Reading substitutions at a binder interface: a DUF4426 domain-containing protein

The target is a DUF4426 domain-containing protein from Bacteria, bound here by a 78-residue minibinder.

Target sequence: MNRNAFVVAAMMLALSGCAAERVLTDDMVPEQAVMRAAQAAPHGVPGSFRFRVQATGRQDGRLFLNSEADYRDQRNLSVAVLPAAQVGLESRFGTPLDTVLKGRDIRVDGEAMRVRIDFTADGAPTGKYYYQTHVVVRHADQITPIN

Starting binder, the first baseline: MKYTITVEPNKKDLKDTFGNKPLPKPYDIDVETENGKELEFLFYLSDGKPIIIGPDNLPFDEVIAPILKAFEEYKKKQ

In silico complex, binder last:
């Protein structure tokens, strides 16, 4: 019997039923998602993300779920919920989604992508910019409430 | 570490292209390190919470705290 395979299997079996579910998940908190997305750019970071929705916003038909109260906070993780996913979430949680989801703990499956956002002043380019970190949600089943 | 920090109100109608929403009473923050590195930040208060926008990966305790102190000192002089 392979000793390495036996040790791994035994540890997993011994931990089942306690905190093993949390040990077996690779959920990222927003700080990890933001950091890893910056390191991987221009590629995304596939995974599961867990946070409390602190704020919401709407832009270009998308509903944004933010991990920080101000979406420009560099620690913020933004979940961009596309229209079809909004319909599915409304069926599960009710309307308006902004009210229903704010303050909830959620788990989101997807890909964290770093996005460049520019600043304008009086309608003119400034050359100033910052980064946001987005996870696009195309299907309602990418979002699971945790509690 | 010593920082030279300049705080100036940004009087322009400054908006990001994501939401096309104005920043509330933003300030330009210029930081010059002892090594001559120059860093530019935007600063504003969001419901009393400082929002500092600038280069990635800056630790809070190295740059953020000096910026907050400089802003408090600027406000005392107003």
């Amino acid at each position: 019997m392979n000793r390495n395979a036996f040790v791994v299997a035994a540890m997993m079996l011994a931990l089942s039923g306690c905190a093993a579910e949390r040990v077996l998940t690779d959920d990222m908190v927003p700080e990890q998602a933001v950091m890893r997305a910056a390191q991987a750019a221009p590629h995304g970071v596939p995974g599961s993300f867990r946070f409390r929705v602190q704020a919401t916003g709407r832009q270009d038909g998308r509903l944004f779920l933010n991990s920080e109260a101000d979406y420009r906070d560099q620690r913020n993780l933004s979940v961009a919920v596309l229209p079809a996913a909004q319909v599915g979430l409304e069926s599960r949680f009710g309307t308006p989604l902004d009210t229903v989801l704010k303050g909830r703990d959620i788990r989101v499956d997807g890909e964290a992508m770093r996005v460049r956002i520019d600043f304008t002043a009086d309608g003119a380019p400034t050359g100033k910019y910052y980064y946001q970190t987005h996870v696009v949600v195309r299907h309602a089943d990418q979002i699971t409430p945790i509690n | 570490m010593k920082y030279t920090i300049t705080v100036e109100p940004n009087k322009k109608d400054l908006k990001d292209t994501f939401g096309n929403k104005p920043l509330p009473k933003p300030y330009d923050i210029d930081v010059e390190t002892e090594n001559g590195k120059e860093l530019e930040f935007l600063f504003y208060l969001s419901d009393g919470k400082p929002i500092i926008i600038g280069p990635d990966n800056l630790p809070f305790d190295e740059v953020i705290a000096p910026i907050l102190k400089a802003f408090e000192e600027y406000k005392k002089k107003q």

Every structure and effect described here is computed, not measured: each is a likely outcome according to a structural model, and none has been verified.

What happens when the binder's K15, on a strand that pairs with the target at T120, and L42, on a neighboring strand, change together as K15I + L42R?

The predicted effect is neutral, so the baseline stays. I15 keeps the backbone pairing with T120, which K15 already made. L42 packs against the target's F119 and K128, while R42 keeps only K128. That puts two positive charges close together, a likely drawback, though the pair of substitutions cannot be separated.

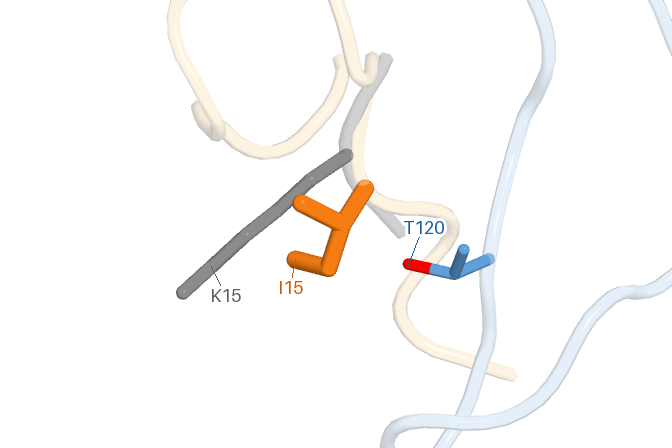
K15I at the binder's strand, with the old side chain gray, the new one orange and the target's T120 blue. Only one of the repeated predictions is pictured each time, with dashes for its possible hydrogen bonds; the discussion ignores those that don't recur across predictions.

What if the same strand position takes an aromatic side chain instead, as K15Y?

Again no real change is expected, and the baseline is kept. The backbone pairing with T120 survives, probably because it does not depend on the side chain. Nearby, the binder's T17 gives up its hydrogen bonds and packing at D118 for a backbone hydrogen bond to Q59, and F18 now packs on Q59 too.

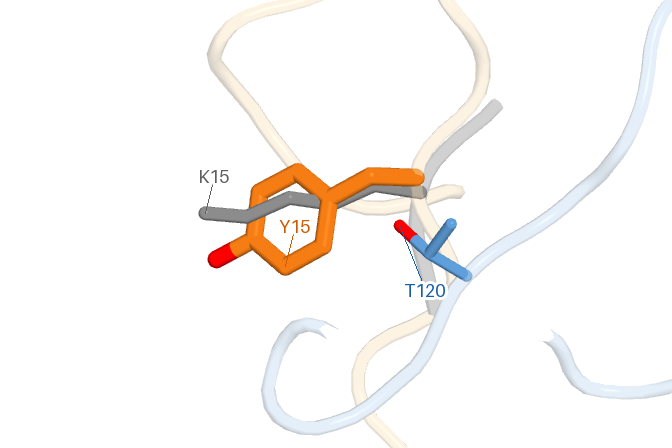
K15Y beside the target's T120.

N57 sits in a binder loop and has no lasting contact with the target. Does a longer side chain of the same type, N57Q, find one?

It does, but the mutant is predicted to perform about as well as the baseline, which remains in place. Q57 packs on the target's Y131. The extra length probably explains the reach, yet this one added contact brings no clear benefit.

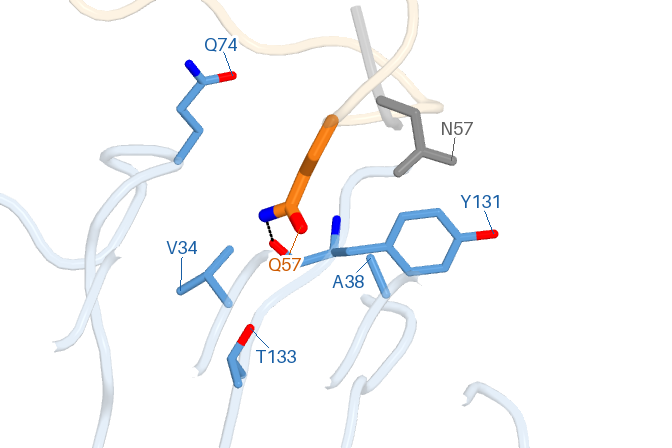
N57Q, with the old binder laid onto the new pose, near the target's V34, A38, Q74, Y131 and T133.

Two binder residues that touch the target heavily now change at once: D16Q + F18I. D16 is on the strand and F18 in the loop after it. What follows?

The predicted effect is strongly negative, and the baseline stands. D16 forms a salt bridge with R72, hydrogen-bonds to Y71 and Y130, and packs on I117 and F119. F18 packs on F64, Y71, I117, Q132 and H134. The mutant's placement on the target is too uncertain for its contacts to be read. Q16 lacks the charge to pair with R72 and I18 lacks an aromatic ring; either loss, or both, could matter.

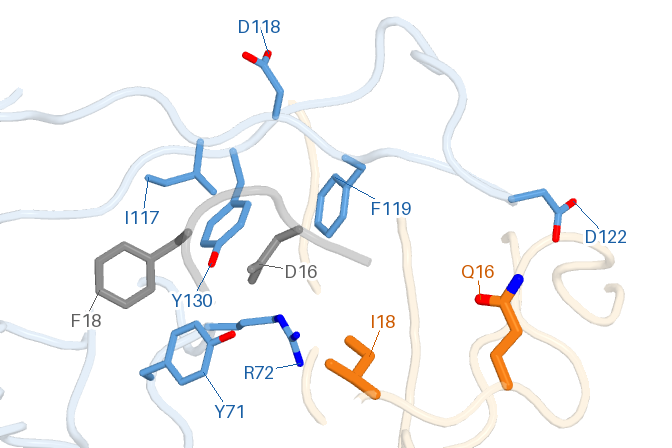
D16Q and F18I, laid onto the earlier design's pose, near the target's Y71, R72, I117, D118, F119, D122 and Y130.

L14, next to the pairing strand position, packs on the target's A121. Would a larger aromatic there, L14Y, do better?

This substitution is expected to hurt, so L14 is retained. Y14 actually touches more of the target, reaching F119, T126 and K128 as well as A121, while D16 loses its packing on Y71. More contacts do not mean a better prediction here; the bulkier side chain may simply suit the site less well.

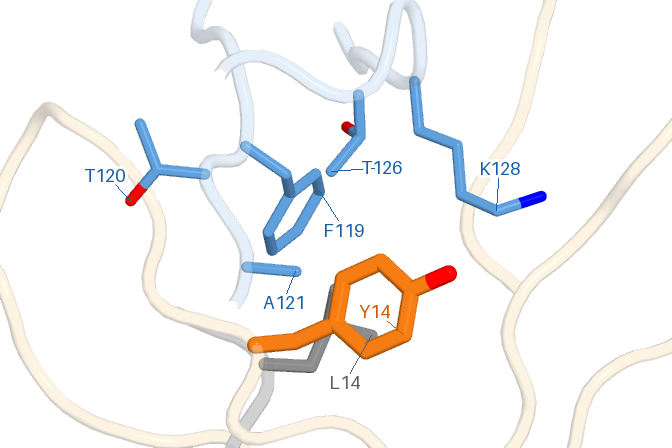
L14Y near the target's F119, T120, A121, T126 and K128.

Back at position 15, what if lysine is exchanged for the other long, positively charged residue, K15R?

The predicted effect is positive, and K15R becomes part of the new baseline. R15 shows the same backbone pairing with T120 as before. Elsewhere K12 gains packing on D122 and I51 on R72, while F18 loses H134 and E40 loses its salt bridge with K128. These mixed shifts do not clearly explain the gain.

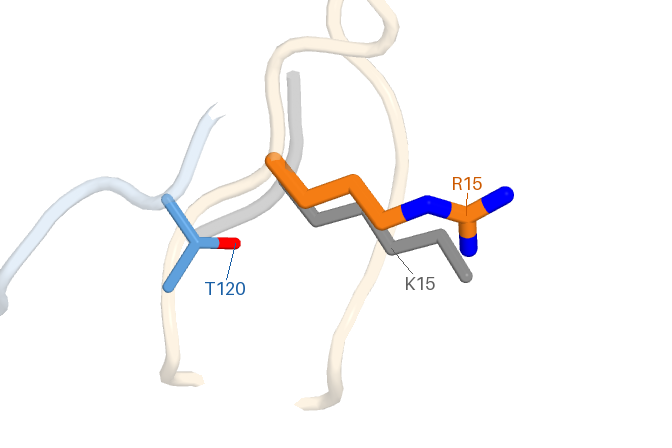
K15R beside the target's T120.

Next come a loop residue and a helix residue of the binder: D13E + D61F. D13 hydrogen-bonds through its backbone to the target's D122, and D61 has no lasting contact. What is the result?

The pair is expected to hurt, and the baseline is unchanged. E13 keeps the backbone bonds to D122, and F61 gains packing on M35. D28 loses a salt bridge with K128, but E40 gains one with the same residue. The contacts leave the decline unexplained, and neither substitution can be singled out.

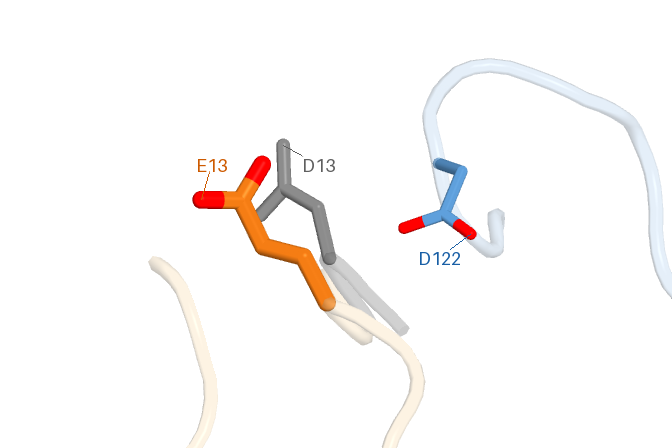
D13E near the target's D122.

L23, in a loop, packs on the target's R72 and F119; S46, on a strand, hydrogen-bonds to D70. What does L23T + S46T do?

It is predicted to be strongly harmful, so both original residues stay. T46 preserves the contacts with D70. T23 loses the packing on R72 and F119, leaving a backbone hydrogen bond to R72. Threonine is smaller and more polar than leucine, so lost hydrophobic contact is a plausible contributor, though the two changes were made together.

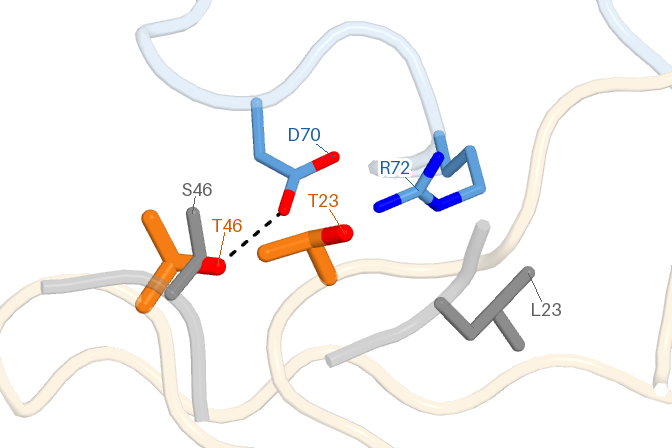
L23T and S46T, with the old binder laid onto the new pose, near the target's D70 and R72.

Two loop residues change next, K21I + D56N. K21 makes a backbone hydrogen bond to the target's R72, and D56 lightly touches Y129 and Y131. Does the interface notice?

Hardly: the predicted effect is neutral, and the baseline carries on. I21 retains the backbone bond, which likely depends little on the side chain. N56 still makes only light contact, now with R114 as well. F18 gains a backbone bond to Q59, while D28 loses its salt bridge with K128.

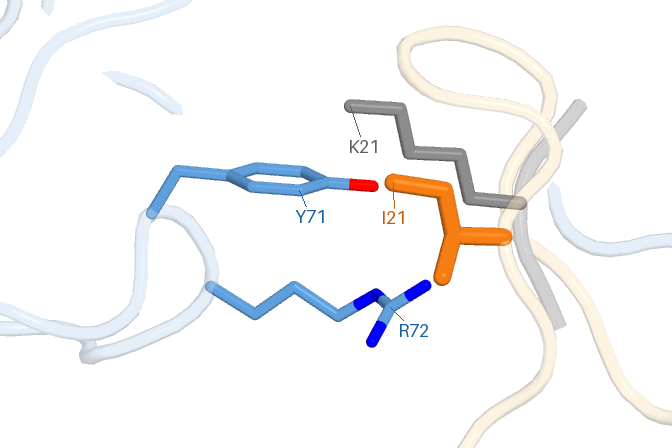
K21I near the target's Y71 and R72.

I52L + P59A changes a strand residue with only a slight contact to the target's Q74 and a loop residue with no lasting contact. Can such quiet positions matter?

Together they are expected to help, and both enter the baseline. Their own contacts stay as they were. Around them, F18 gains a backbone hydrogen bond to Q59, I53 packs on Q74, and N57 hydrogen-bonds to R114. The benefit may therefore be indirect, but this mutant does not show which substitution brings it.

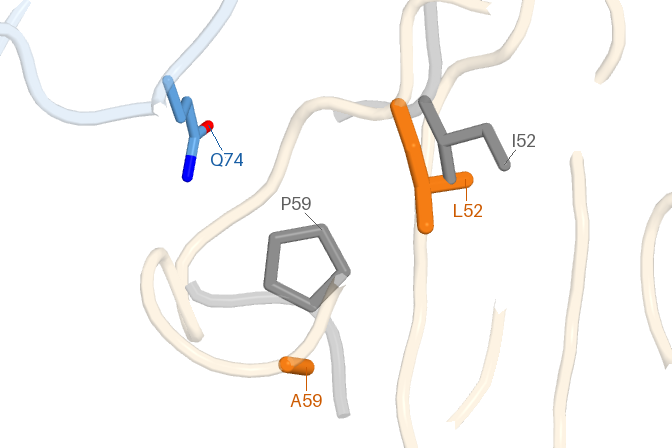
I52L and P59A near the target's Q74.

D16 is tested again, now alongside a loop leucine that packs on the target's V34, M35 and A38: D16S + L58G. What is the outcome?

The predicted effect is negative, and the baseline holds. S16 keeps only packing on F119, losing the salt bridge with R72 and the hydrogen bonds to Y71 and Y130. G58 has no lasting contact. Serine has no charge to offer R72 and glycine has no side chain to pack, so both may contribute.

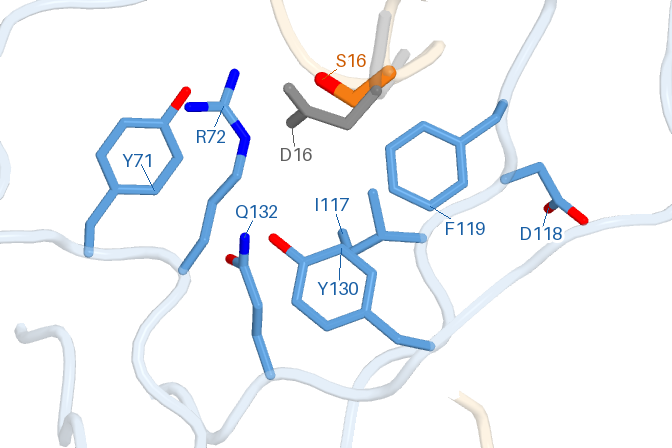
D16S near the target's Y71, R72, I117, D118, F119, Y130 and Q132.

D28, on a binder strand, lightly touches the target's K128. What if its negative charge is removed with D28N?

Little change is predicted, and D28 remains. N28 has no lasting contact with the target, while K12 gains a salt bridge with D122. The original touch was slight, so losing a charge that could attract K128 probably costs little.

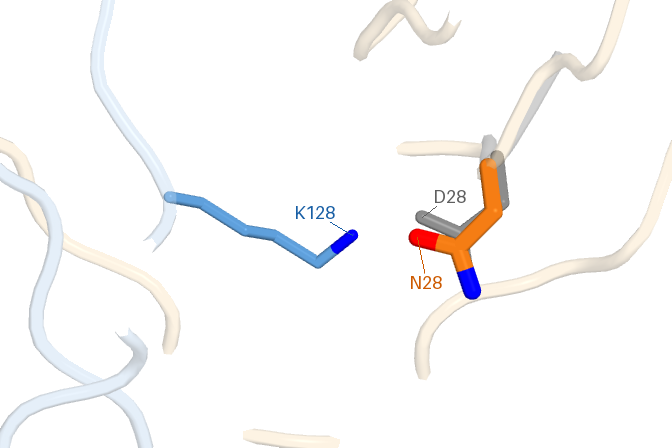
D28N near the target's K128.

What if position 52 alone goes back to isoleucine, L52I, leaving A59 in place?

The reversal is expected to hurt, so the baseline keeps L52. This supports a favorable role for leucine in the earlier pair. The light contact with Q74 is the same either way, but L58 loses packing on V34 and M35, and N57 loses Q74. Leucine and isoleucine differ in shape, which may subtly shift these neighbors.

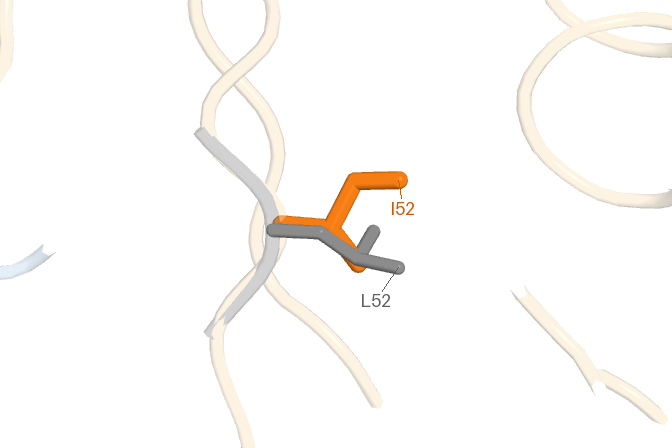
L52I, with no target residue close enough to be drawn.

P24, in a loop, slightly touches the target's R72. Does trimming it to P24A matter?

The prediction is essentially level, and P24 stays. A24 is smaller and has no lasting contact. L14 loses packing on A121 and D13 its backbone hydrogen bond to D122, while R15 gains one to T120 and L42 gains packing on K128. These losses and gains may offset each other.

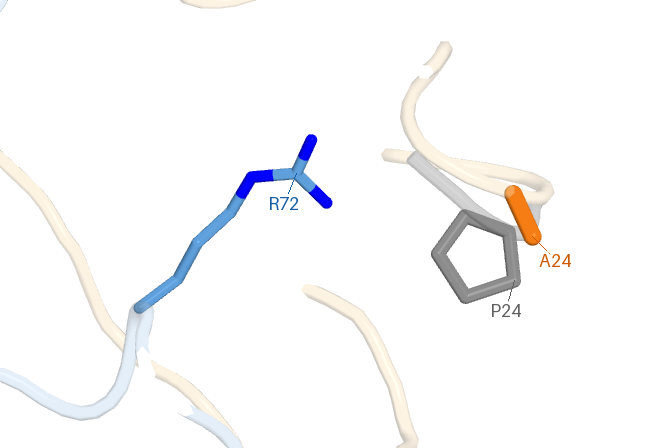
P24A near the target's R72.

L14 returns, this time with a small polar replacement: L14N. How does that compare?

The predicted effect is strongly negative, and L14 stays in the baseline. The model no longer places this mutant with confidence, so no new contacts can be trusted. Asparagine is a poor substitute for leucine's hydrophobic packing on A121, a likely reason for the harm.

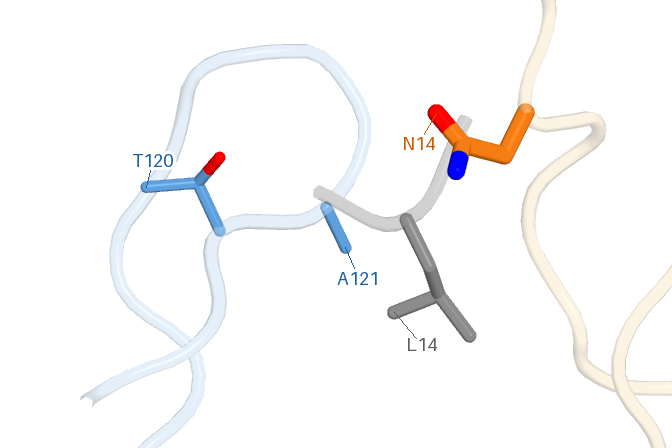
L14N, laid onto the earlier design's pose, near the target's T120 and A121.

I51, on a strand, packs on the target's D70, R72 and D73. Would a larger aromatic, I51F, improve the fit?

It is expected to hurt, so I51 is kept. F51 still packs on D70 and D73 but loses R72. D16 also loses packing on R72, and Y44 loses its hydrogen bond to D70. The larger ring may fit less well here.

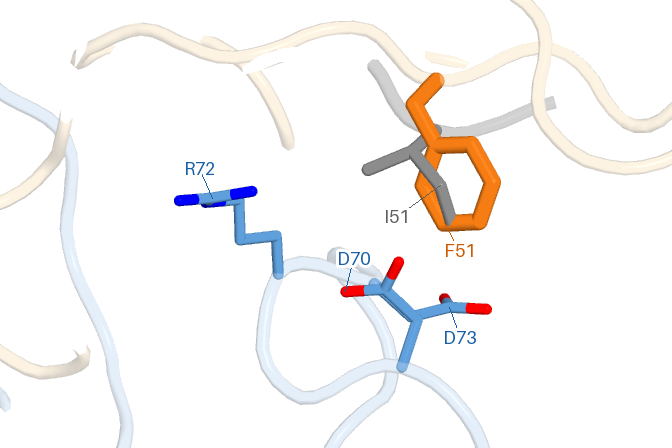
I51F near the target's D70, R72 and D73.

The best design overall is therefore the starting binder with K15R + I52L + P59A, predicted to be far better than the start.

Final binder: MKYTITVEPNKKDLRDTFGNKPLPKPYDIDVETENGKELEFLFYLSDGKPILIGPDNLAFDEVIAPILKAFEEYKKKQ

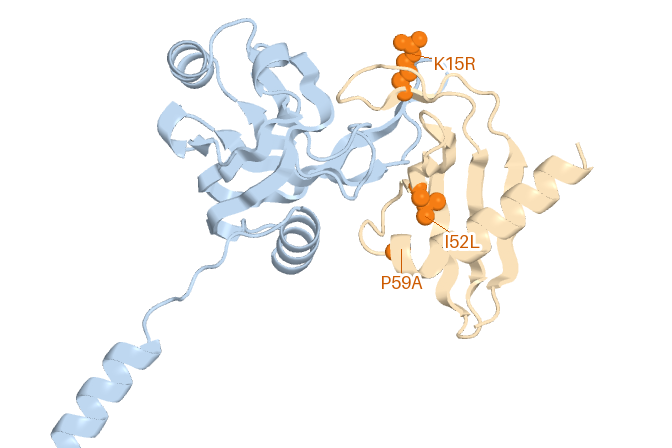
The whole final complex, with the target pale blue, the binder pale orange and the side chains that differ from the start as orange spheres.

What does this target want from a binder? The predictions favor a hydrophobic, medium-sized side chain at 14, where leucine outperforms both tyrosine and asparagine, and isoleucine rather than phenylalanine at 51. At 15, arginine is favored, although the contacts do not say why. At 52, leucine is favored over isoleucine despite barely touching the target; the value of A59 on its own remains untested.

D16 meets R72, Y71 and Y130 with charge and hydrogen bonds, and F18 fills a largely aromatic and hydrophobic area. Keeping an acid at 16, an aromatic at 18, and leucines at 23 and 58 is the cautious choice, since every loss there came with another substitution. K49, whose salt bridges reach the target's E68 and D73, looks well matched but was never varied.

Positions 21, 24, 28, 56 and 57 tolerate the changes tried. What to avoid is polar replacement of L14, extra bulk at 14 or 51, and the assumption that more contacts must mean stronger predicted binding.